A binder at this site has to cover the exposed hydrophobic side chains of a helix while also fitting against a neighbouring sheet that mixes nonpolar residues with charges of both signs. The target is an Activator of Hsp90 ATPase homologue 1/2-like C-terminal domain-containing protein from Gammaproteobacteria, and the binder is a 123-residue nanobody.

Target sequence: MINFTMRINALIPGYARQIVVTATPAITFQALTAEIDQWWTTNCNVITQVGDRVTFRFDSTYWVMEVVRLSENRLIELLCIEAHHLHEGLPASIEKEWEGTKLKWALKAVDGATQVDFIHEGLVSELDCYEICEQGWNFYFASSLKEYLETGRGSPYQSAET

Starting nanobody: QVQLVESGGGLVQAGGSLRLSCAASGRTLRELAMGWFRQAPGKERESVAAILVRLESTHYADSVKGRFTISRDNSKNTVYLQMNSLKPEDTAVYYCAALFVDDDTGDALDLYWGQGTQVTVSS

Co-folded model of the target and the binder:
């Protein structure tokens, strides 16, 4: 049995995941733009328009993203323009590995729910940060976001810096 | 069963252009991704270009960046490869490939392959 990421990587390298959430595309889009602090990190600003710069912080770690595309209720694309990734037990070389990578979410209505496709383009297994970032997306995207949308309670990282 | 049918191959002089097409037909399956691979004599099949349908992401092999463009007709399950500034090194059999999802289970299905179309670039 081959998982979704391995299938996609036959064509495009990167971390990829698909989930279904019991929420409308509009509610899901809101969670992915204005309510990121409810499922990913408590220390971030909201996405409102193309060209915005959004910073996601996990204590001393941060990523600055530029909003490259927003198609209402359908597609979000972010480009990582600055990275400062620190993780205990990993080499300092991971610091900038996210720079130039992209986060993309695509939404589709499916019978009273929303299918969410996600790719972190450029997050490839050759990166030193890959395993920890894969675990992070498995938890925050596939569990925390889904939990937030379906129960009203996510599990965002509790960053002290706001 | 899904069938992928390529067209547009042929013989062209170096510096020329070709446009390959790949149409998906058969059972109604939801496209996840489509792409092009190529295999030259004595070499392994290599990825050339790919597109993720809903994510609207494209990927190109370094050897073709800036010369080849993948695109998709949203009204049909058809993908195109526009090949410009062709070189003798581009000579290969070009294969269309597609990855589908089962909408009921959400599982990604195995990769489907076309029969291939020959592209020959003469010096």
């Amino acid at each position: 049995m081959i998982n979704f990421t391995m299938r996609i990587n036959a064509l495009i390298p990167g971390y990829a995941r698909q989930i279904v959430v019991t929420a409308t595309p509009a509610i899901t889009f809101q969670a992915l733009t204005a309510e990121i602090d409810q499922w990913w990190t408590t220390n971030c600003n909201v996405i409102t328009q193309v060209g915005d710069r959004v910073t996601f912080r996990f204590d001393s770690t941060y990523w600055v993203m530029e909003v490259v595309r927003l198609s209402e209720n359908r597609l979000i694309e972010l480009l990582c323009i600055e990275a400062h990734h620190l993780h205990e037990g990993l080499p300092a070389s991971i610091e900038k590995e996210w720079e130039g990578t992209k986060l993309k979410w695509a939404l589709k209505a499916v019978d009273g729910a929303t299918q969410v496709d996600f790719i972190h383009e450029g997050l490839v297994s050759e990166l030193d940060c890959y395993e920890i970032c894969e675990q992070g997306w498995n938890f925050y995207f596939a569990s925390s976001l889904k939990e937030y949308l379906e129960t009203g309670r996510g599990s965002p990282y509790q960053s002290a810096e706001t | 069963q899904v069938q992928l049918v390529e067209s547009g191959g042929g013989l062209v002089q170096a510096g020329g252009s070709l446009r390959l097409s790949c149409a998906a037909s058969g059972r109604t399956l939801r496209e996840l991704a489509m792409g092009w691979f190529r295999q030259a004599p004595g070499k392994e099949r290599e990825s050339v270009a790919a597109i993720l349908v809903r994510l609207e992401s494209t990927h190109y092999a370094d050897s073709v960046k800036g010369r080849f463009t993948i695109s998709r007709d949203n009204s049909k399950n058809t993908v195109y490869l526009q090949m410009n500034s062709l070189k003798p090194e581009d000579t290969a059999v070009y294969y269309c490939a597609a990855l589908f999802v089962d909408d009921d289970t959400g599982d990604a299905l195995d990769l489907y392959w076309g029969q291939g179309t020959q592209v020959t670039v003469s010096s």

Numbering runs sequentially along each chain, without an antibody scheme. All structures and outcomes here come from a computational model, and none has been measured in an assay.

At the start, nanobody residues Leu32, Phe37, Ala50, Leu52, Leu99 and Leu111 gather around target Phe4, Ile8, Leu11 and Ile12, while Asp110 pairs with target Arg7. CDR2 meets the sheet, where Leu55 lies among target residues 104–106 and 117–119. On either side of it, Arg54 forms a salt bridge with target Asp117, and Glu56 with target Arg69 and Arg74. This is the first working design.

Round 1 combines Arg54His in CDR2 with Leu99Gly in CDR3, and the model finds binding about as likely as before. His54 touches target Lys108 and Asp117 without the salt bridge, and glycine gives up leucine's packing against target Arg7 and Ile8. A new hydrogen bond from nanobody Arg30 to target Gln18 may partly compensate. Neither substitution is kept.

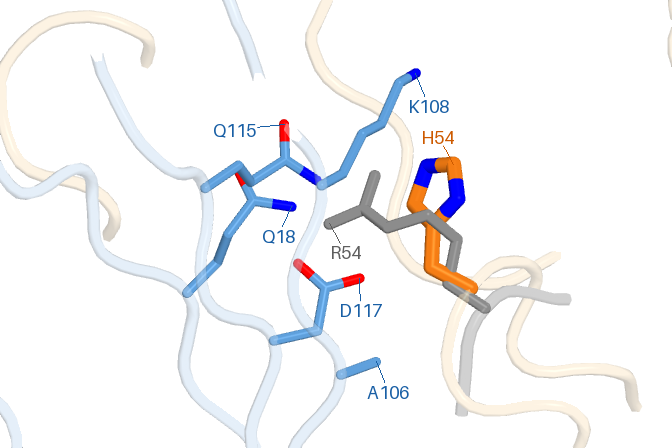
Arg54His near target Lys108 and Asp117, with the old side chain in gray, the new one in orange and target residues in blue. Only one of the repeated predictions is pictured each time, with dashes for its possible hydrogen bonds; the text goes by what most predictions agree on, which may be fewer bonds.

Round 2 tries Arg54Ser alone, leaving the predicted chance of binding essentially unchanged. Serine replaces the salt bridge to target Asp117 with a hydrogen bond, which suggests that a positive charge is dispensable here. The working design retains arginine.

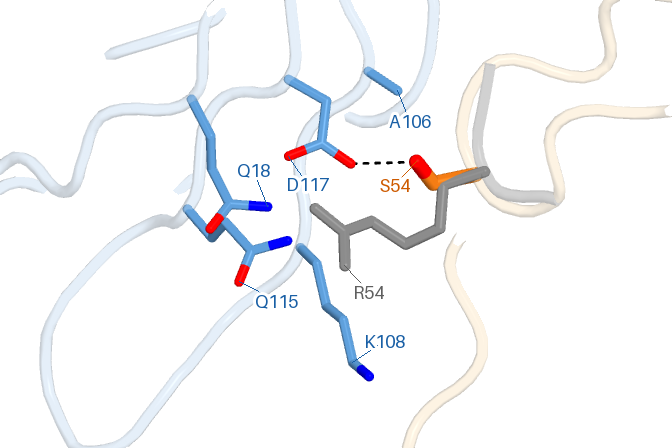
Arg54Ser beside target Ala106, Lys108 and Asp117.

Round 3 pairs Arg54Ser with Glu56Lys, also in CDR2, and the variant is far less likely to bind, by the model. It has no reliable predicted placement, so new contacts cannot be read. Since Ser54 alone is tolerated, the lysine is the probable cause: it puts a positive charge where glutamate pairs with target Arg69 and Arg74.

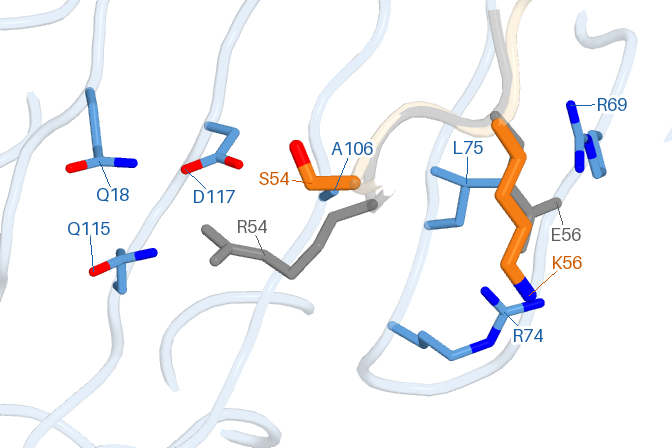
Arg54Ser and Glu56Lys laid onto the earlier design's pose, with target Arg69, Arg74 and Asp117.

In round 4, His59Leu in CDR2 and Asp110Trp in CDR3 make binding much less likely in the model. Again the complex cannot be placed with confidence. Tryptophan cannot reproduce aspartate's salt bridge to target Arg7, and leucine replaces a polar ring resting on target Ile12 and Pro13. Either change could be responsible.

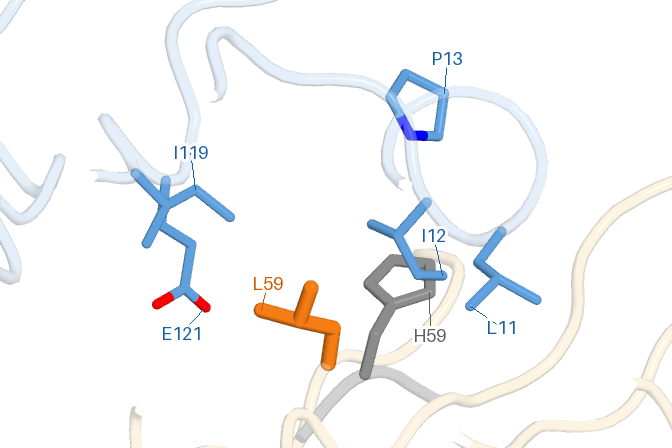
His59Leu with target Ile12, Pro13 and Glu121.

Round 5 brings Leu32Phe in CDR1 and Leu99Val in CDR3, and the model rates the result more likely to bind. Phe32 keeps leucine's contacts with target Phe4 and Ile8 and also reaches Ala16, Gln18 and Asp117 on the sheet. The shorter Val99 holds target Ile8 but lets go of Arg7, while nanobody Arg30 gains hydrogen bonds to target Gln18 and Gln115. A ring spanning helix and sheet is a plausible explanation, though neither substitution is tested alone. Both enter the working design.

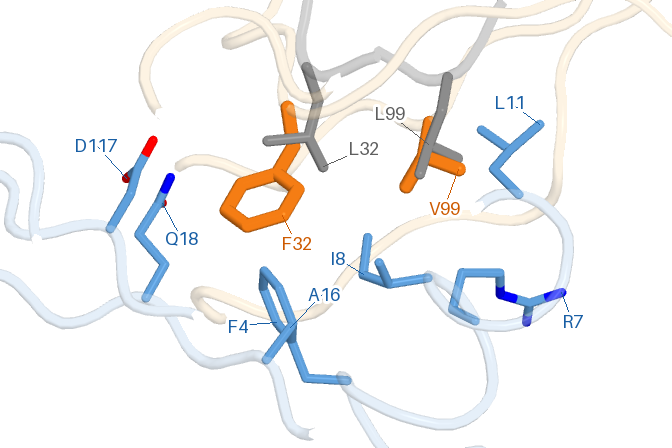
Leu32Phe and Leu99Val among target Phe4, Ile8, Ala16, Gln18 and Asp117.

Round 6 tests Arg54Thr with Leu109Asn in CDR3, and predicted binding becomes less likely. Thr54 touches target Ala106 in place of Lys108 and Asp117. Asn109 makes a backbone hydrogen bond to target Arg7, which leucine only grazes, but nanobody Ala108 loses its packing there. Losing the Asp117 salt bridge costs little in earlier rounds, so these contacts give no clear cause.

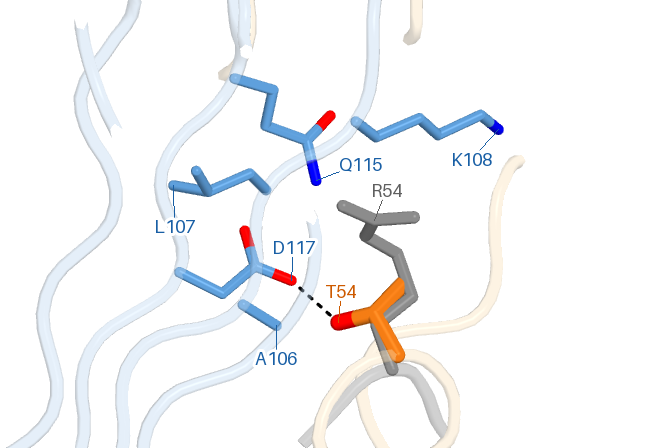
Arg54Thr near target Ala106, Lys108 and Asp117.

Round 7 makes one CDR2 substitution, Leu55Phe, which lowers the modelled likelihood of binding. The ring touches the same six sheet residues as leucine, and a backbone hydrogen bond to target Arg69 appears. However, nanobody Arg30 loses both hydrogen bonds and Phe32 leaves target Ala16. In this setting, accommodating the extra bulk may disturb CDR1.

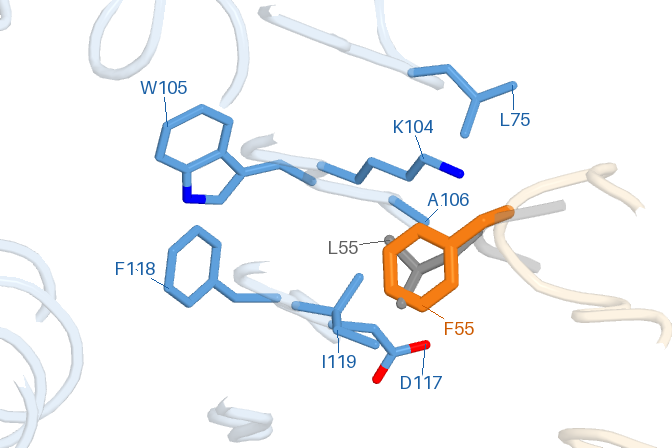
Leu55Phe against target Lys104, Trp105, Ala106, Asp117, Phe118 and Ile119.

Round 8 combines Ala50Ser in CDR2 with Arg54Thr and Leu109Phe; by the model, binding is far less likely. Ser50 adds a hydrogen bond to the backbone of target Leu11, but Thr54 only brushes the sheet and Phe109 finds no steady partner. The nanobody shifts, and its Ser57 loses hold of target Glu121. Both Thr54 variants also change position 109, so the two effects cannot be separated.

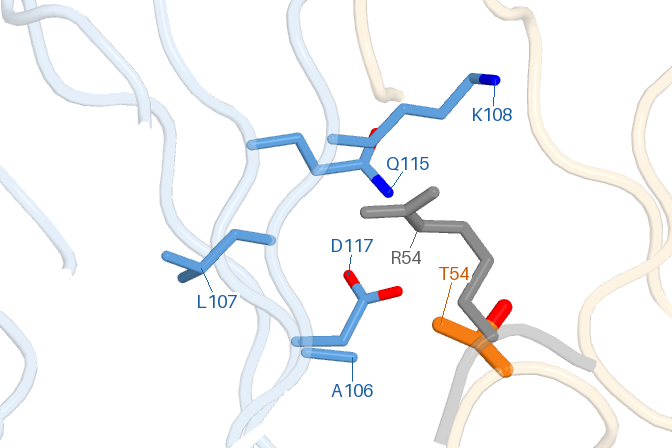
Arg54Thr with target Ala106, Gln115 and Asp117.

With Glu56Ile and Ser57Arg in CDR2, round 9 yields a design that the model considers less likely to bind. Isoleucine forfeits the salt bridges to target Arg69 and Arg74. Arg57 trades serine's hydrogen bonds with target Lys104 and Glu121 for ones to the target backbone at Glu97 and Gly122, and the nanobody moves. The new bonds apparently do not make up for the old polar network.

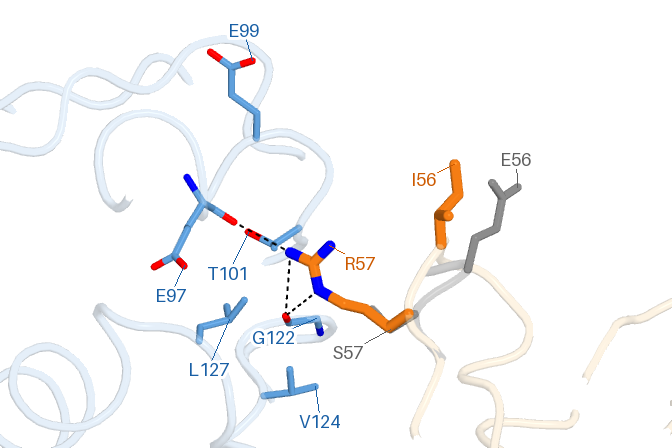
Ser57Arg and Glu56Ile, with the old binder laid onto the new pose, near target Glu97, Gly122 and Val124.

Round 10 stays in CDR2 with Leu52Phe and Glu56Asp, and the computed chance of binding falls sharply. Phe52 adds target Ile8 to leucine's contacts with Ile12 and Ile119. Aspartate keeps the charge but is one carbon shorter, and it pairs with target Arg69 while missing Arg74. Lost reach, crowding by the ring, or both could explain the drop.

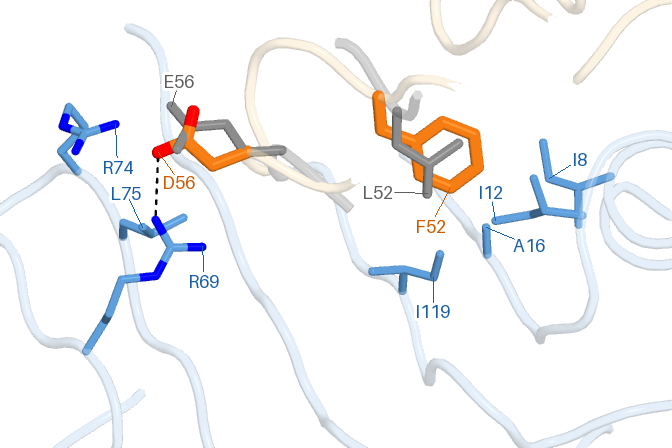
Leu52Phe and Glu56Asp with target Ile8, Ile12, Arg69, Arg74 and Ile119.

Round 11 introduces Leu29Phe in CDR1 with Val101Met and Asp107Gln in CDR3, and binding is more likely, by the model. Position 29 has no stable contact before or after. Valine's packing on target Phe4 and Gln18 gives way to methionine lying along Ala16, Arg17 and Gln18. Gln107 rests on target Arg17, whereas aspartate only skims Phe4. The pose changes, moving nanobody Phe32 from target Phe4 and Ile8 to Ile12. The longer CDR3 side chains may help by covering that strand, but the credit is shared, and all three substitutions join the working design.

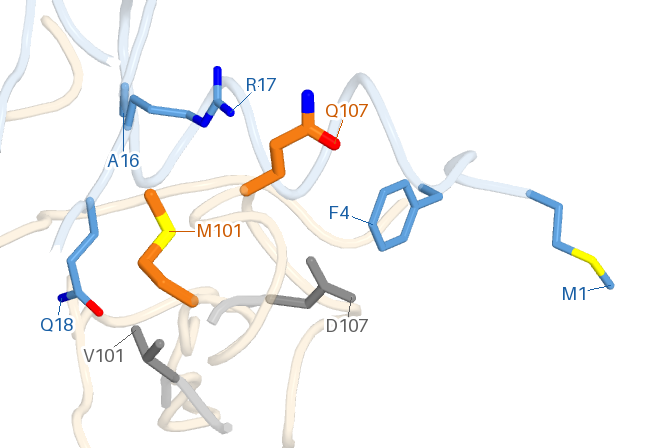
Val101Met and Asp107Gln beside target Phe4, Ala16, Arg17 and Gln18.

Round 12 tries Leu55Phe with Ala108Pro in CDR3, and the model sees little difference in the likelihood of binding. Phe55 adds target Phe118, position 108 moves from target Ile8 to Ile12, and Glu56 loses its bridge to target Arg69. The contrast with round 7 may reflect the altered pose or the accompanying proline. Neither substitution is kept.

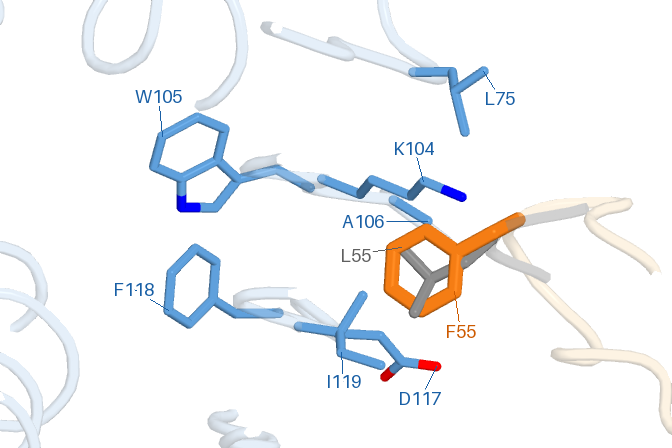
Leu55Phe among target Lys104, Ala106, Phe118 and Ile119.

In round 13, Arg30Ser in CDR1, Arg54Ser and Leu55Phe leave the predicted odds of binding level. Ser30 gives up the hydrogen bond to target Gln115, Ser54 hydrogen-bonds to target Asp117, and Phe55 again adds target Phe118. The bridge from Glu56 to target Arg69 is lost once more. Neither nanobody arginine appears essential, but the working design stays as it is.

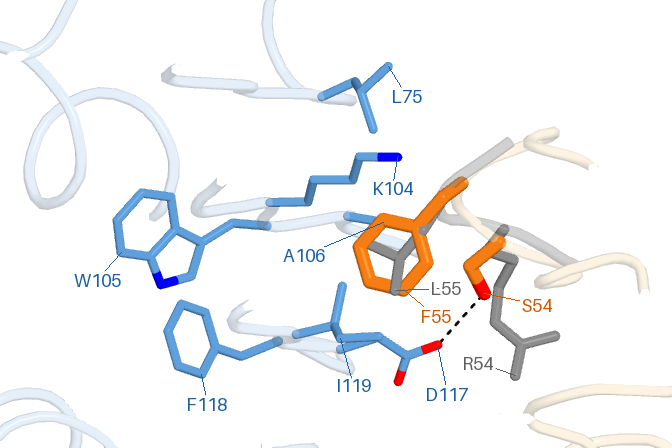
Leu55Phe and Arg54Ser with target Ala106, Asp117 and Phe118.

Round 14 puts Phe32Glu together with Gly106Thr and Leu111Pro in CDR3, and the model judges binding far less likely. Glu32 replaces aromatic packing with a negative charge beside target Asp117. Thr106 loses glycine's backbone-to-backbone hydrogen bond with target Gln18, and Pro111 gives up most of leucine's contact with target Arg7, Ile8 and Leu11. The pose shifts, and any of the three could contribute.

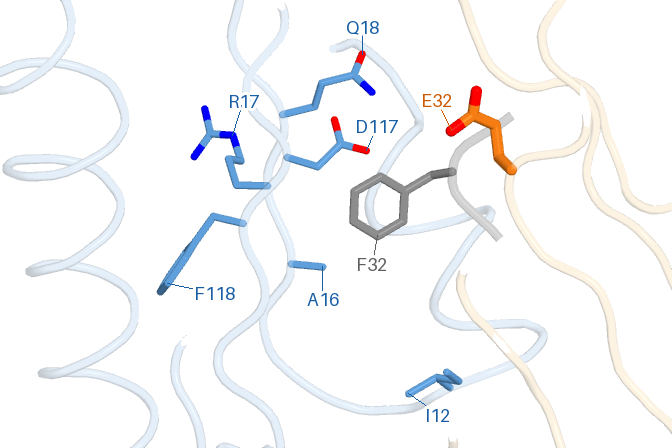
Phe32Glu near target Ile12, Ala16 and Asp117.

Round 15 tests Leu109Ala alone, which makes the nanobody more likely to bind, by the model. Leucine only grazes target Phe4 and Ile8, and alanine only Phe4. Nearby, nanobody Leu111 gains packing on Phe4 as Asp110 loses it, while Arg54's salt bridge to target Asp117 becomes simple contact. Trimming a little-used side chain may let CDR3 settle, though the contacts do not establish why. The alanine is kept.

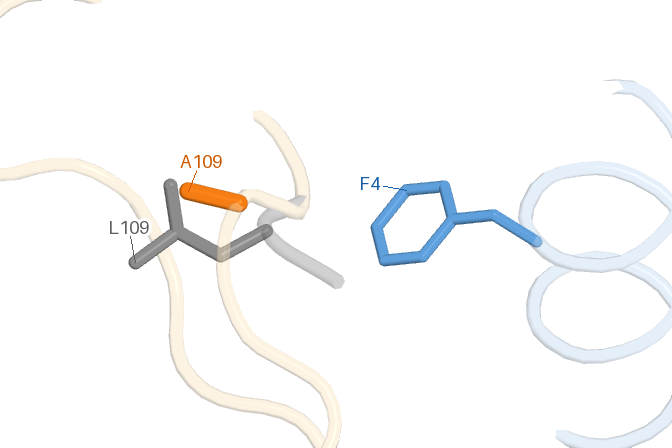
Leu109Ala beside target Phe4.

The best design overall carries Leu29Phe, Leu32Phe, Leu99Val, Val101Met, Asp107Gln and Leu109Ala. The model finds it far more likely to bind than the starting nanobody and is confident about its interface.

Final nanobody: QVQLVESGGGLVQAGGSLRLSCAASGRTFREFAMGWFRQAPGKERESVAAILVRLESTHYADSVKGRFTISRDNSKNTVYLQMNSLKPEDTAVYYCAAVFMDDDTGQAADLYWGQGTQVTVSS

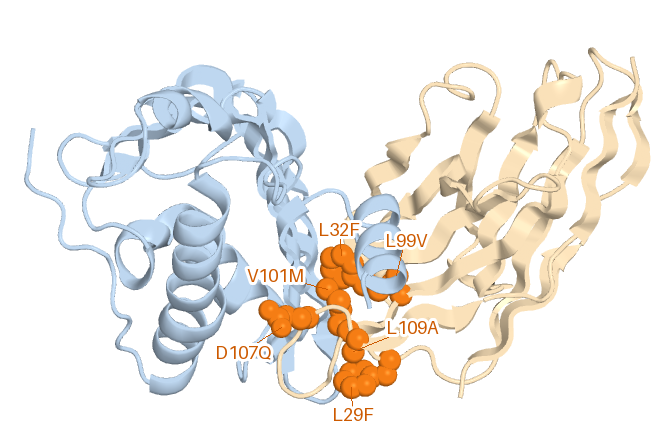
The whole final complex, with the target in pale blue, the nanobody in pale orange and side chains that differ from the start as orange spheres.

For this target, the predictions favor a hydrophobic surface spanning helix and sheet. That means an aromatic ring at nanobody position 32, supported by Phe37, Ala50, Leu52, Val99 and Leu111 around the helix and target Ile12. In CDR3 they favor long, uncharged side chains at 101 and 107 along target residues 16–18, glycine at 106 and a small residue at 109. Of these preferences, only the one at 109 is tested in isolation.

In CDR2, the predictions favor keeping Leu55 on the sheet, Ser57 beside target Lys104 and Glu56 within reach of the target arginines. Every variant that replaces Glu56 fares worse, although each carries a second substitution. Nanobody positions 30 and 54 tolerate serine, while phenylalanine at 55 brings no predicted gain. The changes to avoid, by the model, are a positive charge facing target Arg69 and Arg74, a negative charge facing target Asp117, and combinations that strip nanobody Asp110 or Leu111 from the helix.